The starting design was an antibody Fv that sat against the strands and adjoining loops of a phage ABA sandwich domain-containing protein from Brevibacillus. All structures and binding effects described here were computed, and none was measured.

Target: MTEQQIVLTLATKIMGWKRYGETDFWYGDNGNLFDSSLWNPLQNIADAWMIMEKIKDTDIGDDFDDIMDHFNLTQITPEKIGRTVYCLTQR

Starting design: VH: EVQLVESGGGLVQPGGSLRLSCAASGFTYSNYLMHWVRQAPGKGLEWVAYIVSSSGSSYYADSVKGRFTISADTSKNTAYLQMNSLRAEDTAVYYCARLNIVDSPPPPNFLYWGQGTLVTVSS VL: DIQMTQSPSSLSASVGDRVTITCRASQSDDIAVAWYQQKPGKAPKLLIYSDTKLASGVPSRFSGSRSGTDFTLTISSLQPEDFATYYCQQYLSDPQTFGQGTKVEIK

Predicted starting complex, target first:
Amino acid sequence: MTEQQIVLTLATKIMGWKRYGETDFWYGDNGNLFDSSLWNPLQNIADAWMIMEKIKDTDIGDDFDDIMDHFNLTQITPEKIGRTVYCLTQR
Amino acid sequence: EVQLVESGGGLVQPGGSLRLSCAASGFTYSNYLMHWVRQAPGKGLEWVAYIVSSSGSSYYADSVKGRFTISADTSKNTAYLQMNSLRAEDTAVYYCARLNIVDSPPPPNFLYWGQGTLVTVSS
Amino acid sequence: DIQMTQSPSSLSASVGDRVTITCRASQSDDIAVAWYQQKPGKAPKLLIYSDTKLASGVPSRFSGSRSGTDFTLTISSLQPEDFATYYCQQYLSDPQTFGQGTKVEIK
């Protein structure tokens, strides 16, 4: 299970994005077309925040909040956020 | 104001060649996906091809594969459709249409269309 | 390849009528549908993208919906400027494909 596979799962299952044809671009909820290589919630805090906003007020979001309550703010990294949400998608 | 202008259409005999141009102006994004879509007289729309400007990757409809080549010259803000081995069924108005590629998931992106250029393939 | 079967091929309507145009996709996985309006001698104009989303500057009387493989464009109250030909398009699956078109004429 590679970082690329985790990022793909977060993009498709959490963000709801689809690939534009055979290209390397995401087609987003608002019709945006952007390079898939420019989004990585395991490395970028702004990208990780997009995931947290998407799961807000959902069952995954509630479970995520319960898990994250056990960490101090310095332990909450993009990688922790992204891998935690990924694990919750696998149940 | 953004604008796409097609040119290069005209009358050509079967088996001949033409090169269409799609000149873009007013766009602030440097990367894009450019389509060619055609419409035979009195008929519907048919997708022809698209190209990703940054990589040059291109994709074609089966009806034109092997005969048409799409390309982009980013320094001139122009995309091209090289049409070879033309047939009567290639007679159509050819439109270019542009979809901007952005750095991150931003506000809605619109498909922009040119005015079209007529290609007539007739003996 | 995904086929888009559009119906009807033409219809006659009066100003104020509710108009419904349907496209059926041969497969529904991993596609999105756009709707276009085209007037004679003009390029197509985007009305609806991503099945249901209204394009910028398009009047709210236009709406799109999806049920399985059936996609619908609705004009709630037809206006004089709405007499045109309408096309559906599936995209996100290559090759991209259009429906055959629906001509909306004045009764």

Numbering is sequential along each chain; binder residues carry H: or L: for the heavy or light chain, and target residues have no prefix. Target Y20 lay among H:L33, H:Y50, H:L99 and L:L92, and was hydrogen bonded to H:H35 and L:Q96. In CDR-H3, H:I101 rested on F25 and L33, while H:P105 reached W17, F34 and M50. Main-chain hydrogen bonds joined H:V102 to L33 and L:L92 to G21.

The first design combined H:P106V with L:Q96E and was predicted to be beneficial. In CDR-H3, valine gave up the proline's packing against N32 and formed a backbone hydrogen bond to N30, plausibly because removing the ring freed the main chain. In CDR-L3, glutamate kept the bond to Y20, and its carboxylate may have been a better acceptor for the tyrosine hydroxyl. Although L:D94 lost its packing against G21 and E22, both replacements entered the running best.

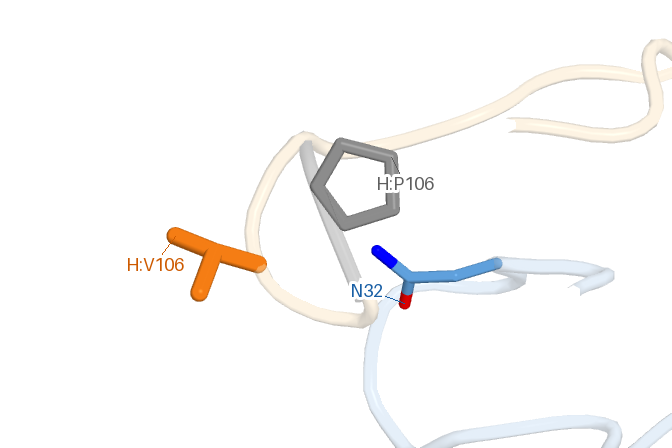
H:P106V beside N32, with the old side chain in gray, the new one in orange and the target in blue. These views use one predicted model apiece and draw its polar contacts as dashes; the text counts only contacts that most of the models share.

Adding H:N100I and L:D94Y was predicted to be deleterious. Position H:100, in CDR-H3, only grazed L33 with either side chain. The tyrosine in CDR-L3 leaned on E22, which the aspartate had scarcely reached. These contacts did not explain the decline, and neither replacement was kept.

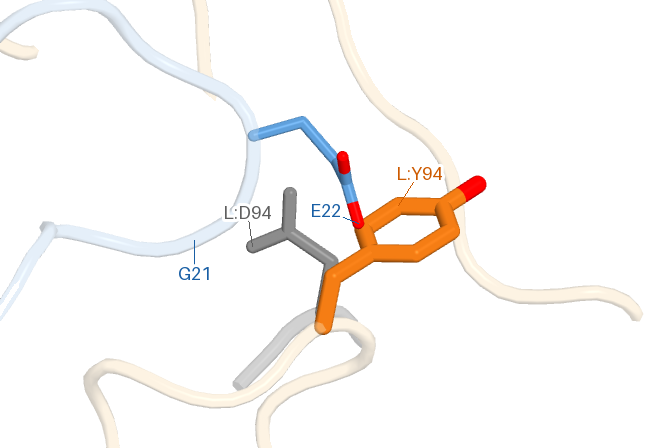
L:D94Y with target G21 and E22.

The pairing of L:L92A with L:D94E was predicted to be severely damaging, and no reliable binding pose emerged. The leucine in CDR-L3 had covered K18, Y20 and Y27, a surface that alanine's methyl group could hardly span. Lost packing seemed the likelier cause, since L:D94 had been marginal, but the glutamate may have contributed. The running best stood.

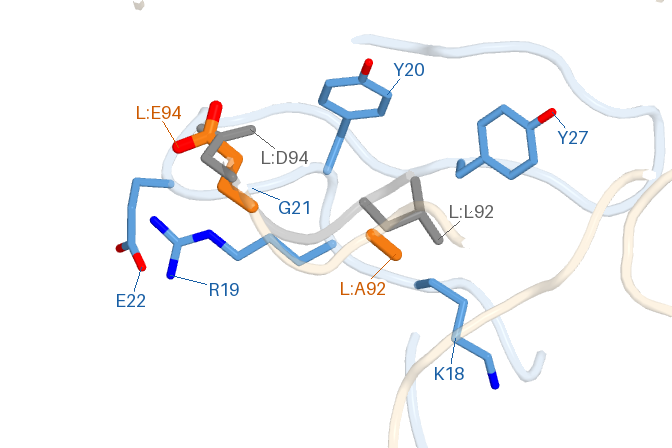
L:L92A and L:D94E with target K18, Y20, G21, E22 and Y27.

H:S104A with L:L92G was also predicted to be strongly deleterious and was discarded. The binder could not be placed with confidence. The serine in CDR-H3 had merely brushed N32, whereas glycine at L:92 removed a well-packed side chain and may have loosened the backbone that bonded to G21.

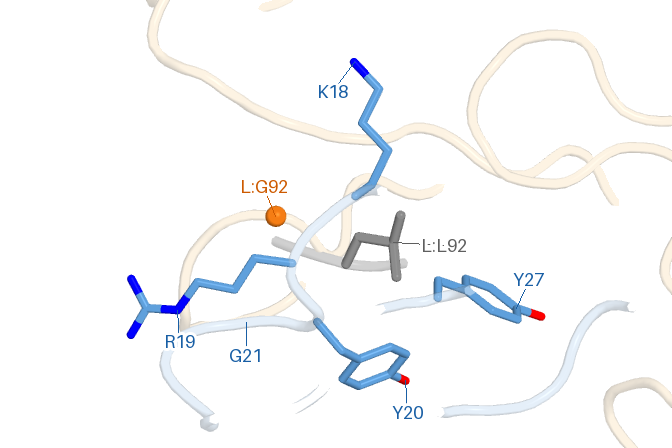
L:L92G with target K18, Y20, G21 and Y27.

A design carrying H:Y50F and H:I101L was predicted to be highly damaging. Phenylalanine in CDR-H2 still met Y20 and T23, and leucine in CDR-H3 kept F25 and L33 while adding F34. Elsewhere, H:L33 gained contact with F25 and H:Y59 lost its packing against E22. Such modest shifts did not account for so large a penalty, which showed that conservative chemistry was no guarantee of safety. The pair was dropped.

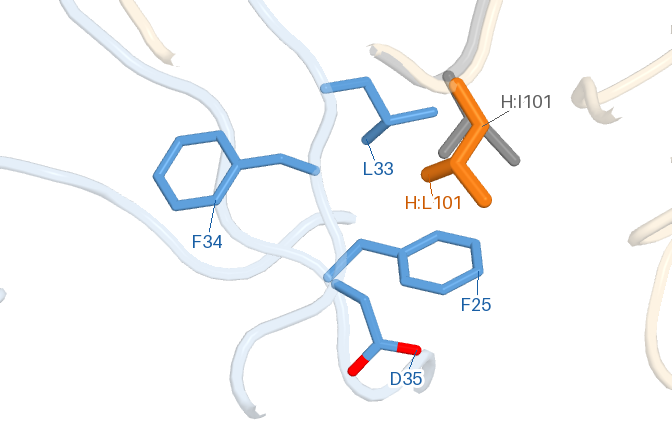
H:I101L with target F25, L33, F34 and D35.

Together, L:L92Y and the reversion L:E96Q were predicted to be deleterious, leaving the running best unchanged. Tyrosine preserved the main-chain bond to G21 but lay against R19 instead of K18, Y20 and Y27, perhaps because its ring did not fit the leucine's site. Glutamine touched Y20 without hydrogen bonding to it. The surroundings also shifted: H:Y50 and H:Y59 bonded to the E22 backbone, while H:Y50 came off Y20 and hydrogen bonds to N32 and Y27 were lost.

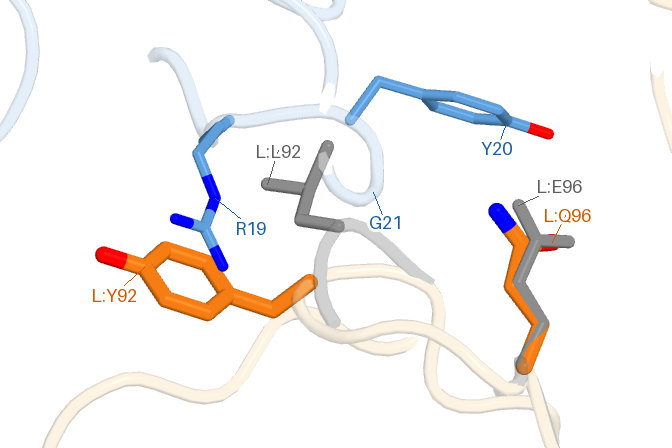
L:L92Y and L:E96Q with target R19, Y20 and G21, the old binder superposed on the new pose.

H:L99R and H:I101V were predicted to be very damaging in combination, and gave no dependable pose. The original CDR-H3 residues had between them covered Y20, F25 and L33. Arginine would have brought a charge onto this largely hydrophobic patch, while valine offered less surface to cover it. Either could have been responsible, and neither was retained.

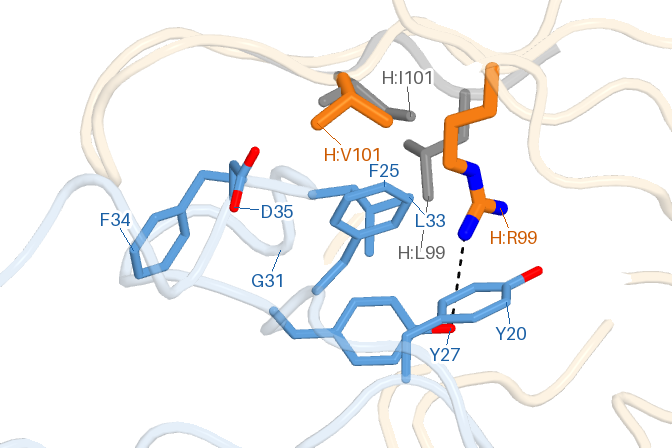
H:L99R and H:I101V with target Y20, F25, Y27 and L33.

The design with H:P105H and L:L92N was likewise predicted to be severely deleterious, its placement remaining uncertain. The proline had nestled against W17, F34 and M50, with its backbone bonded to N32. Both replacements put polar groups where nonpolar side chains had packed, which probably disturbed two separate parts of the interface. The running best was unchanged.

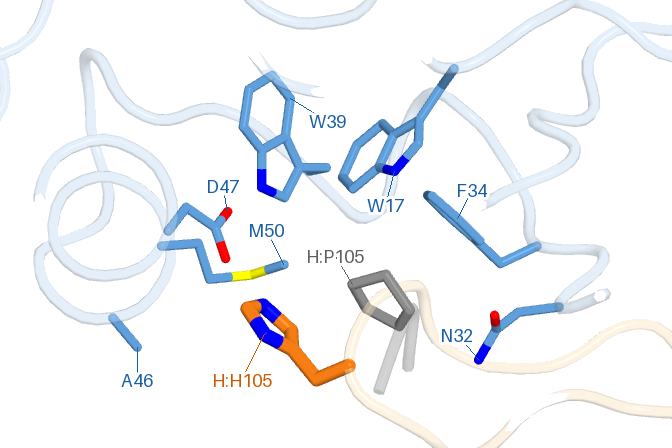
H:P105H with target W17, N32, F34, W39 and M50, the variant superposed on the earlier design's pose.

Introducing H:N100E and H:N109S was predicted to be strongly advantageous. At H:109 in CDR-H3, serine stayed against N32 but exchanged the asparagine's main-chain bond with N30 for a hydrogen bond to the backbone of L33. H:P105 shifted from W17 to W39, and H:V106 lost its bond to N30, suggesting that the loop had settled differently around the smaller residue. The glutamate remained at the fringe of L33, so its contribution was unclear. Both replacements were carried into the new running best.

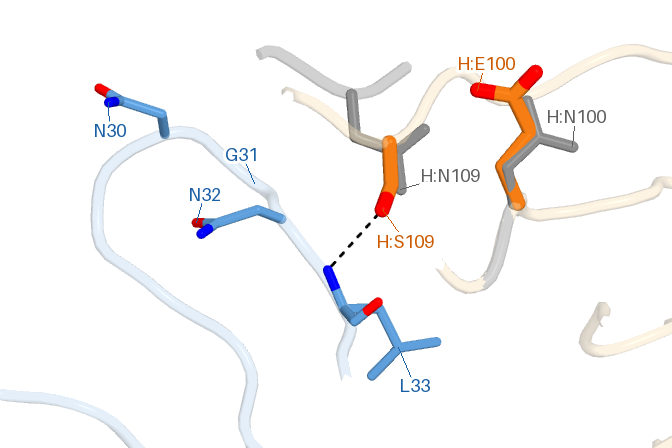
H:N109S and H:N100E with target N30, G31, N32 and L33.

On that background, H:Y59V with L:S50N was predicted to be neutral. Valine in CDR-H2 lost the tyrosine's contacts with E22 and T23. In CDR-L2, asparagine extended beyond the serine's glancing contacts to pack against Y27 and bond to the D29 backbone, and L:Y49 gained a bond to the N30 backbone. Gains and losses may have cancelled, and the design was not adopted.

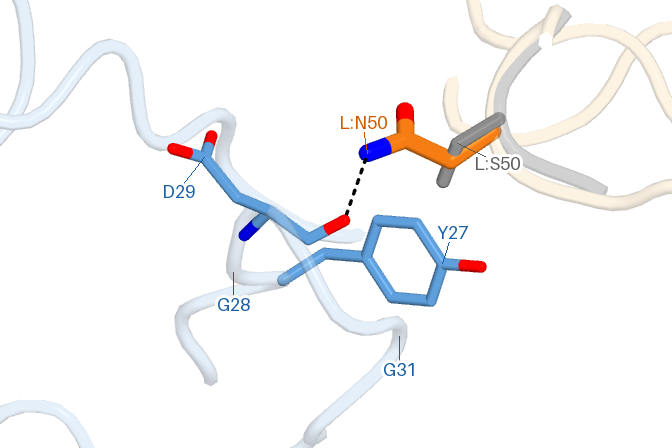
L:S50N with target Y27, G28, D29 and G31.

H:Y50A alongside L:L92I was predicted to be damaging and was set aside. Alanine lost T23 and hardly reached Y20, while isoleucine kept K18, Y27 and the bond to G21 but no longer covered Y20. H:H35 lost its hydrogen bond to that tyrosine too, and H:L99 moved from it to Y27. New backbone bonds from CDR-H3 to N30 and N32 apparently could not make up for the looser enclosure of Y20.

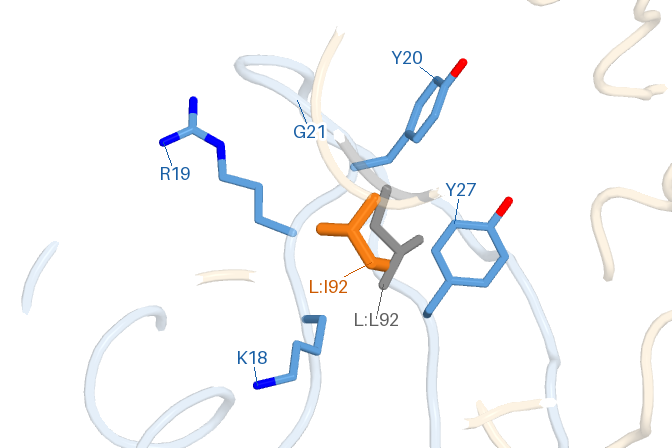
L:L92I with target K18, Y20, G21 and Y27.

For H:L33T with H:S109L, the predicted effect was strongly deleterious, with no trustworthy pose. Threonine in CDR-H1 was shorter and more polar than the leucine that had bridged target Y20 and L33. Leucine at H:109 lacked the serine's hydroxyl and may have crowded N32. The two effects could not be separated, and the running best stood.

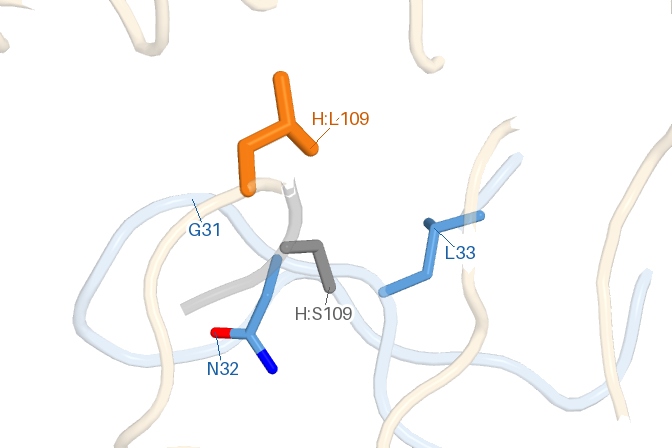
H:S109L with target G31, N32 and L33.

The replacements H:Y59R and H:S104D were predicted to be very damaging and were not kept. Arginine retained contact with E22 but lost T23, and aspartate, like the serine before it, only skimmed F34 and L38. A charge near those hydrophobic residues may have been costly, but the contacts left the size of the effect unexplained.

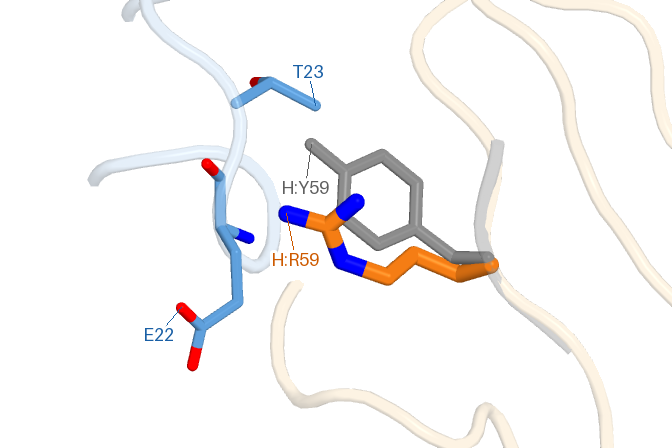
H:Y59R with target E22 and T23.

Combining H:L99Y with L:I31K was predicted to be tolerated, with little net change. Tyrosine kept the leucine's contacts with Y20 and L33, added Y27 and bonded to the G31 backbone, suggesting that the site had room for an aromatic ring. In CDR-L1, lysine lost the isoleucine's backbone bond to K18 and placed a like charge in its vicinity, possibly offsetting a gain. Neither went forward.

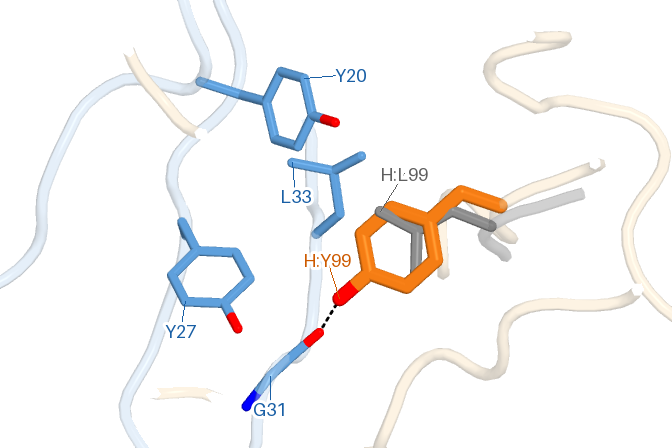
H:L99Y with target Y20, Y27, G31 and L33.

H:S104I paired with L:D94E was predicted to be deleterious. Isoleucine made no lasting contact, despite the serine's proximity to F34 and L38. Glutamate preserved the aspartate's bond to the E22 backbone and added packing against G21, but brought its carboxylate close to that of E22. Repulsion was therefore a plausible cause, and the design was dropped.

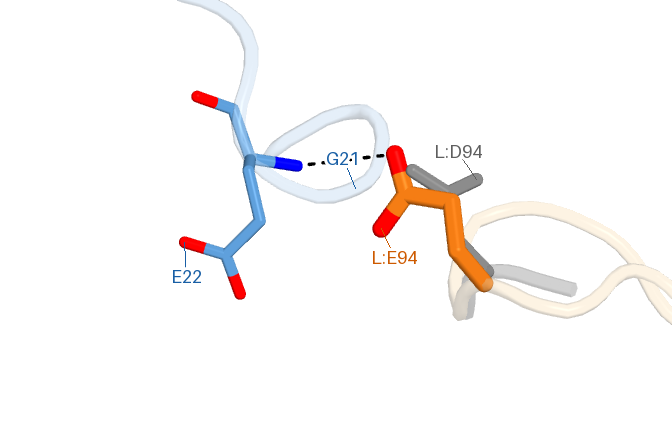
L:D94E with target G21 and E22.

A damaging effect was also predicted for H:I101T with L:D30Y. Threonine still lay against F25 and L33, although its hydroxyl presumably suited them less well than isoleucine's hydrocarbon. Position L:30, in CDR-L1, stayed at the edge of K18 with either residue. H:V52 gained contact with T23, but the running best was retained.

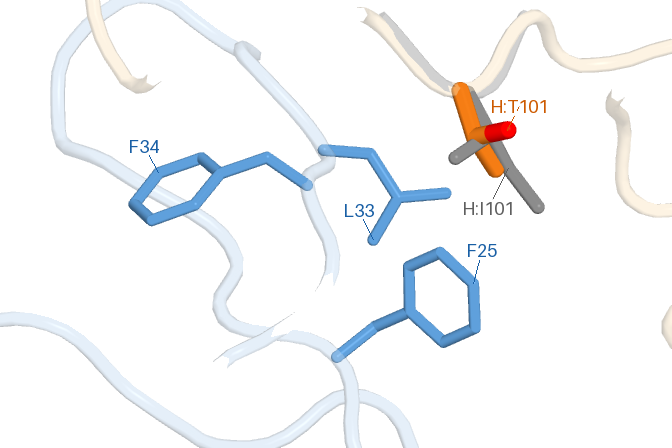
H:I101T with target F25, L33 and F34.

The design bearing H:Y50M and H:P107G was predicted to be severely deleterious, and its position on the target was unresolved. Methionine removed the flat ring that had rested on Y20 and T23. The proline had made little contact with N32, but may have stiffened CDR-H3 in a way glycine could not. Both replacements were rejected.

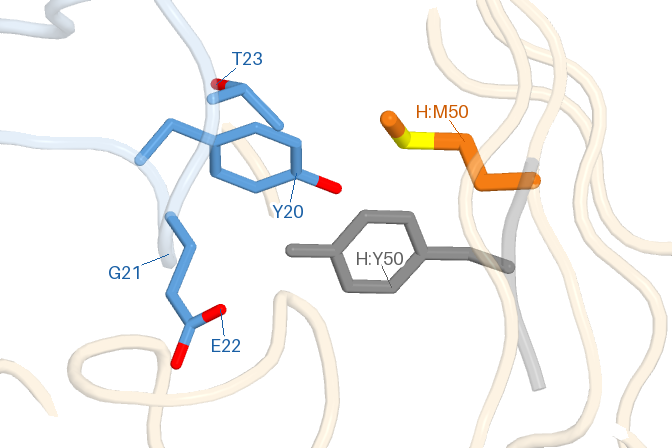
H:Y50M with target Y20, G21, E22 and T23.

The best design overall thus carried H:N100E, H:P106V, H:N109S and L:Q96E. Together these were predicted to be strongly beneficial relative to the start, and the interface was modelled with confidence.

Final design: VH: EVQLVESGGGLVQPGGSLRLSCAASGFTYSNYLMHWVRQAPGKGLEWVAYIVSSSGSSYYADSVKGRFTISADTSKNTAYLQMNSLRAEDTAVYYCARLEIVDSPVPPSFLYWGQGTLVTVSS VL: DIQMTQSPSSLSASVGDRVTITCRASQSDDIAVAWYQQKPGKAPKLLIYSDTKLASGVPSRFSGSRSGTDFTLTISSLQPEDFATYYCQQYLSDPETFGQGTKVEIK

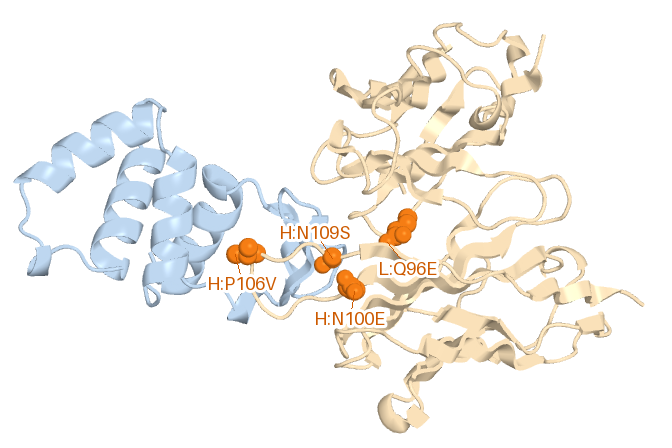
The final complex, with the target in pale blue, the binder in pale orange and the side chains that differ from the start as orange spheres.

Against this target, the predictions favored enclosing Y20 with nonpolar or aromatic side chains at H:33, H:50, H:99 and L:92, and hydrogen bonding to it through H:H35 and L:E96. Every design that replaced L:L92, H:Y50 or H:I101 fared worse, even with similar residues. They also favored a CDR-H3 that covered F25 and L33 with H:I101, set H:P105 against F34, W39 and M50, and bonded to the L33 backbone through the main chain of H:V102 and a small polar residue at H:109. Glutamate at H:100 and valine at H:106 accompanied the gains without a clear final contact to explain them.

The predictions argued against small or polar residues at L:92, arginine at H:99, and a longer acidic side chain at L:94 beside E22, while tyrosine at H:99 and valine at H:59 appeared in tolerated designs. Because replacements always came in pairs, each of these preferences remained an inference from combined effects.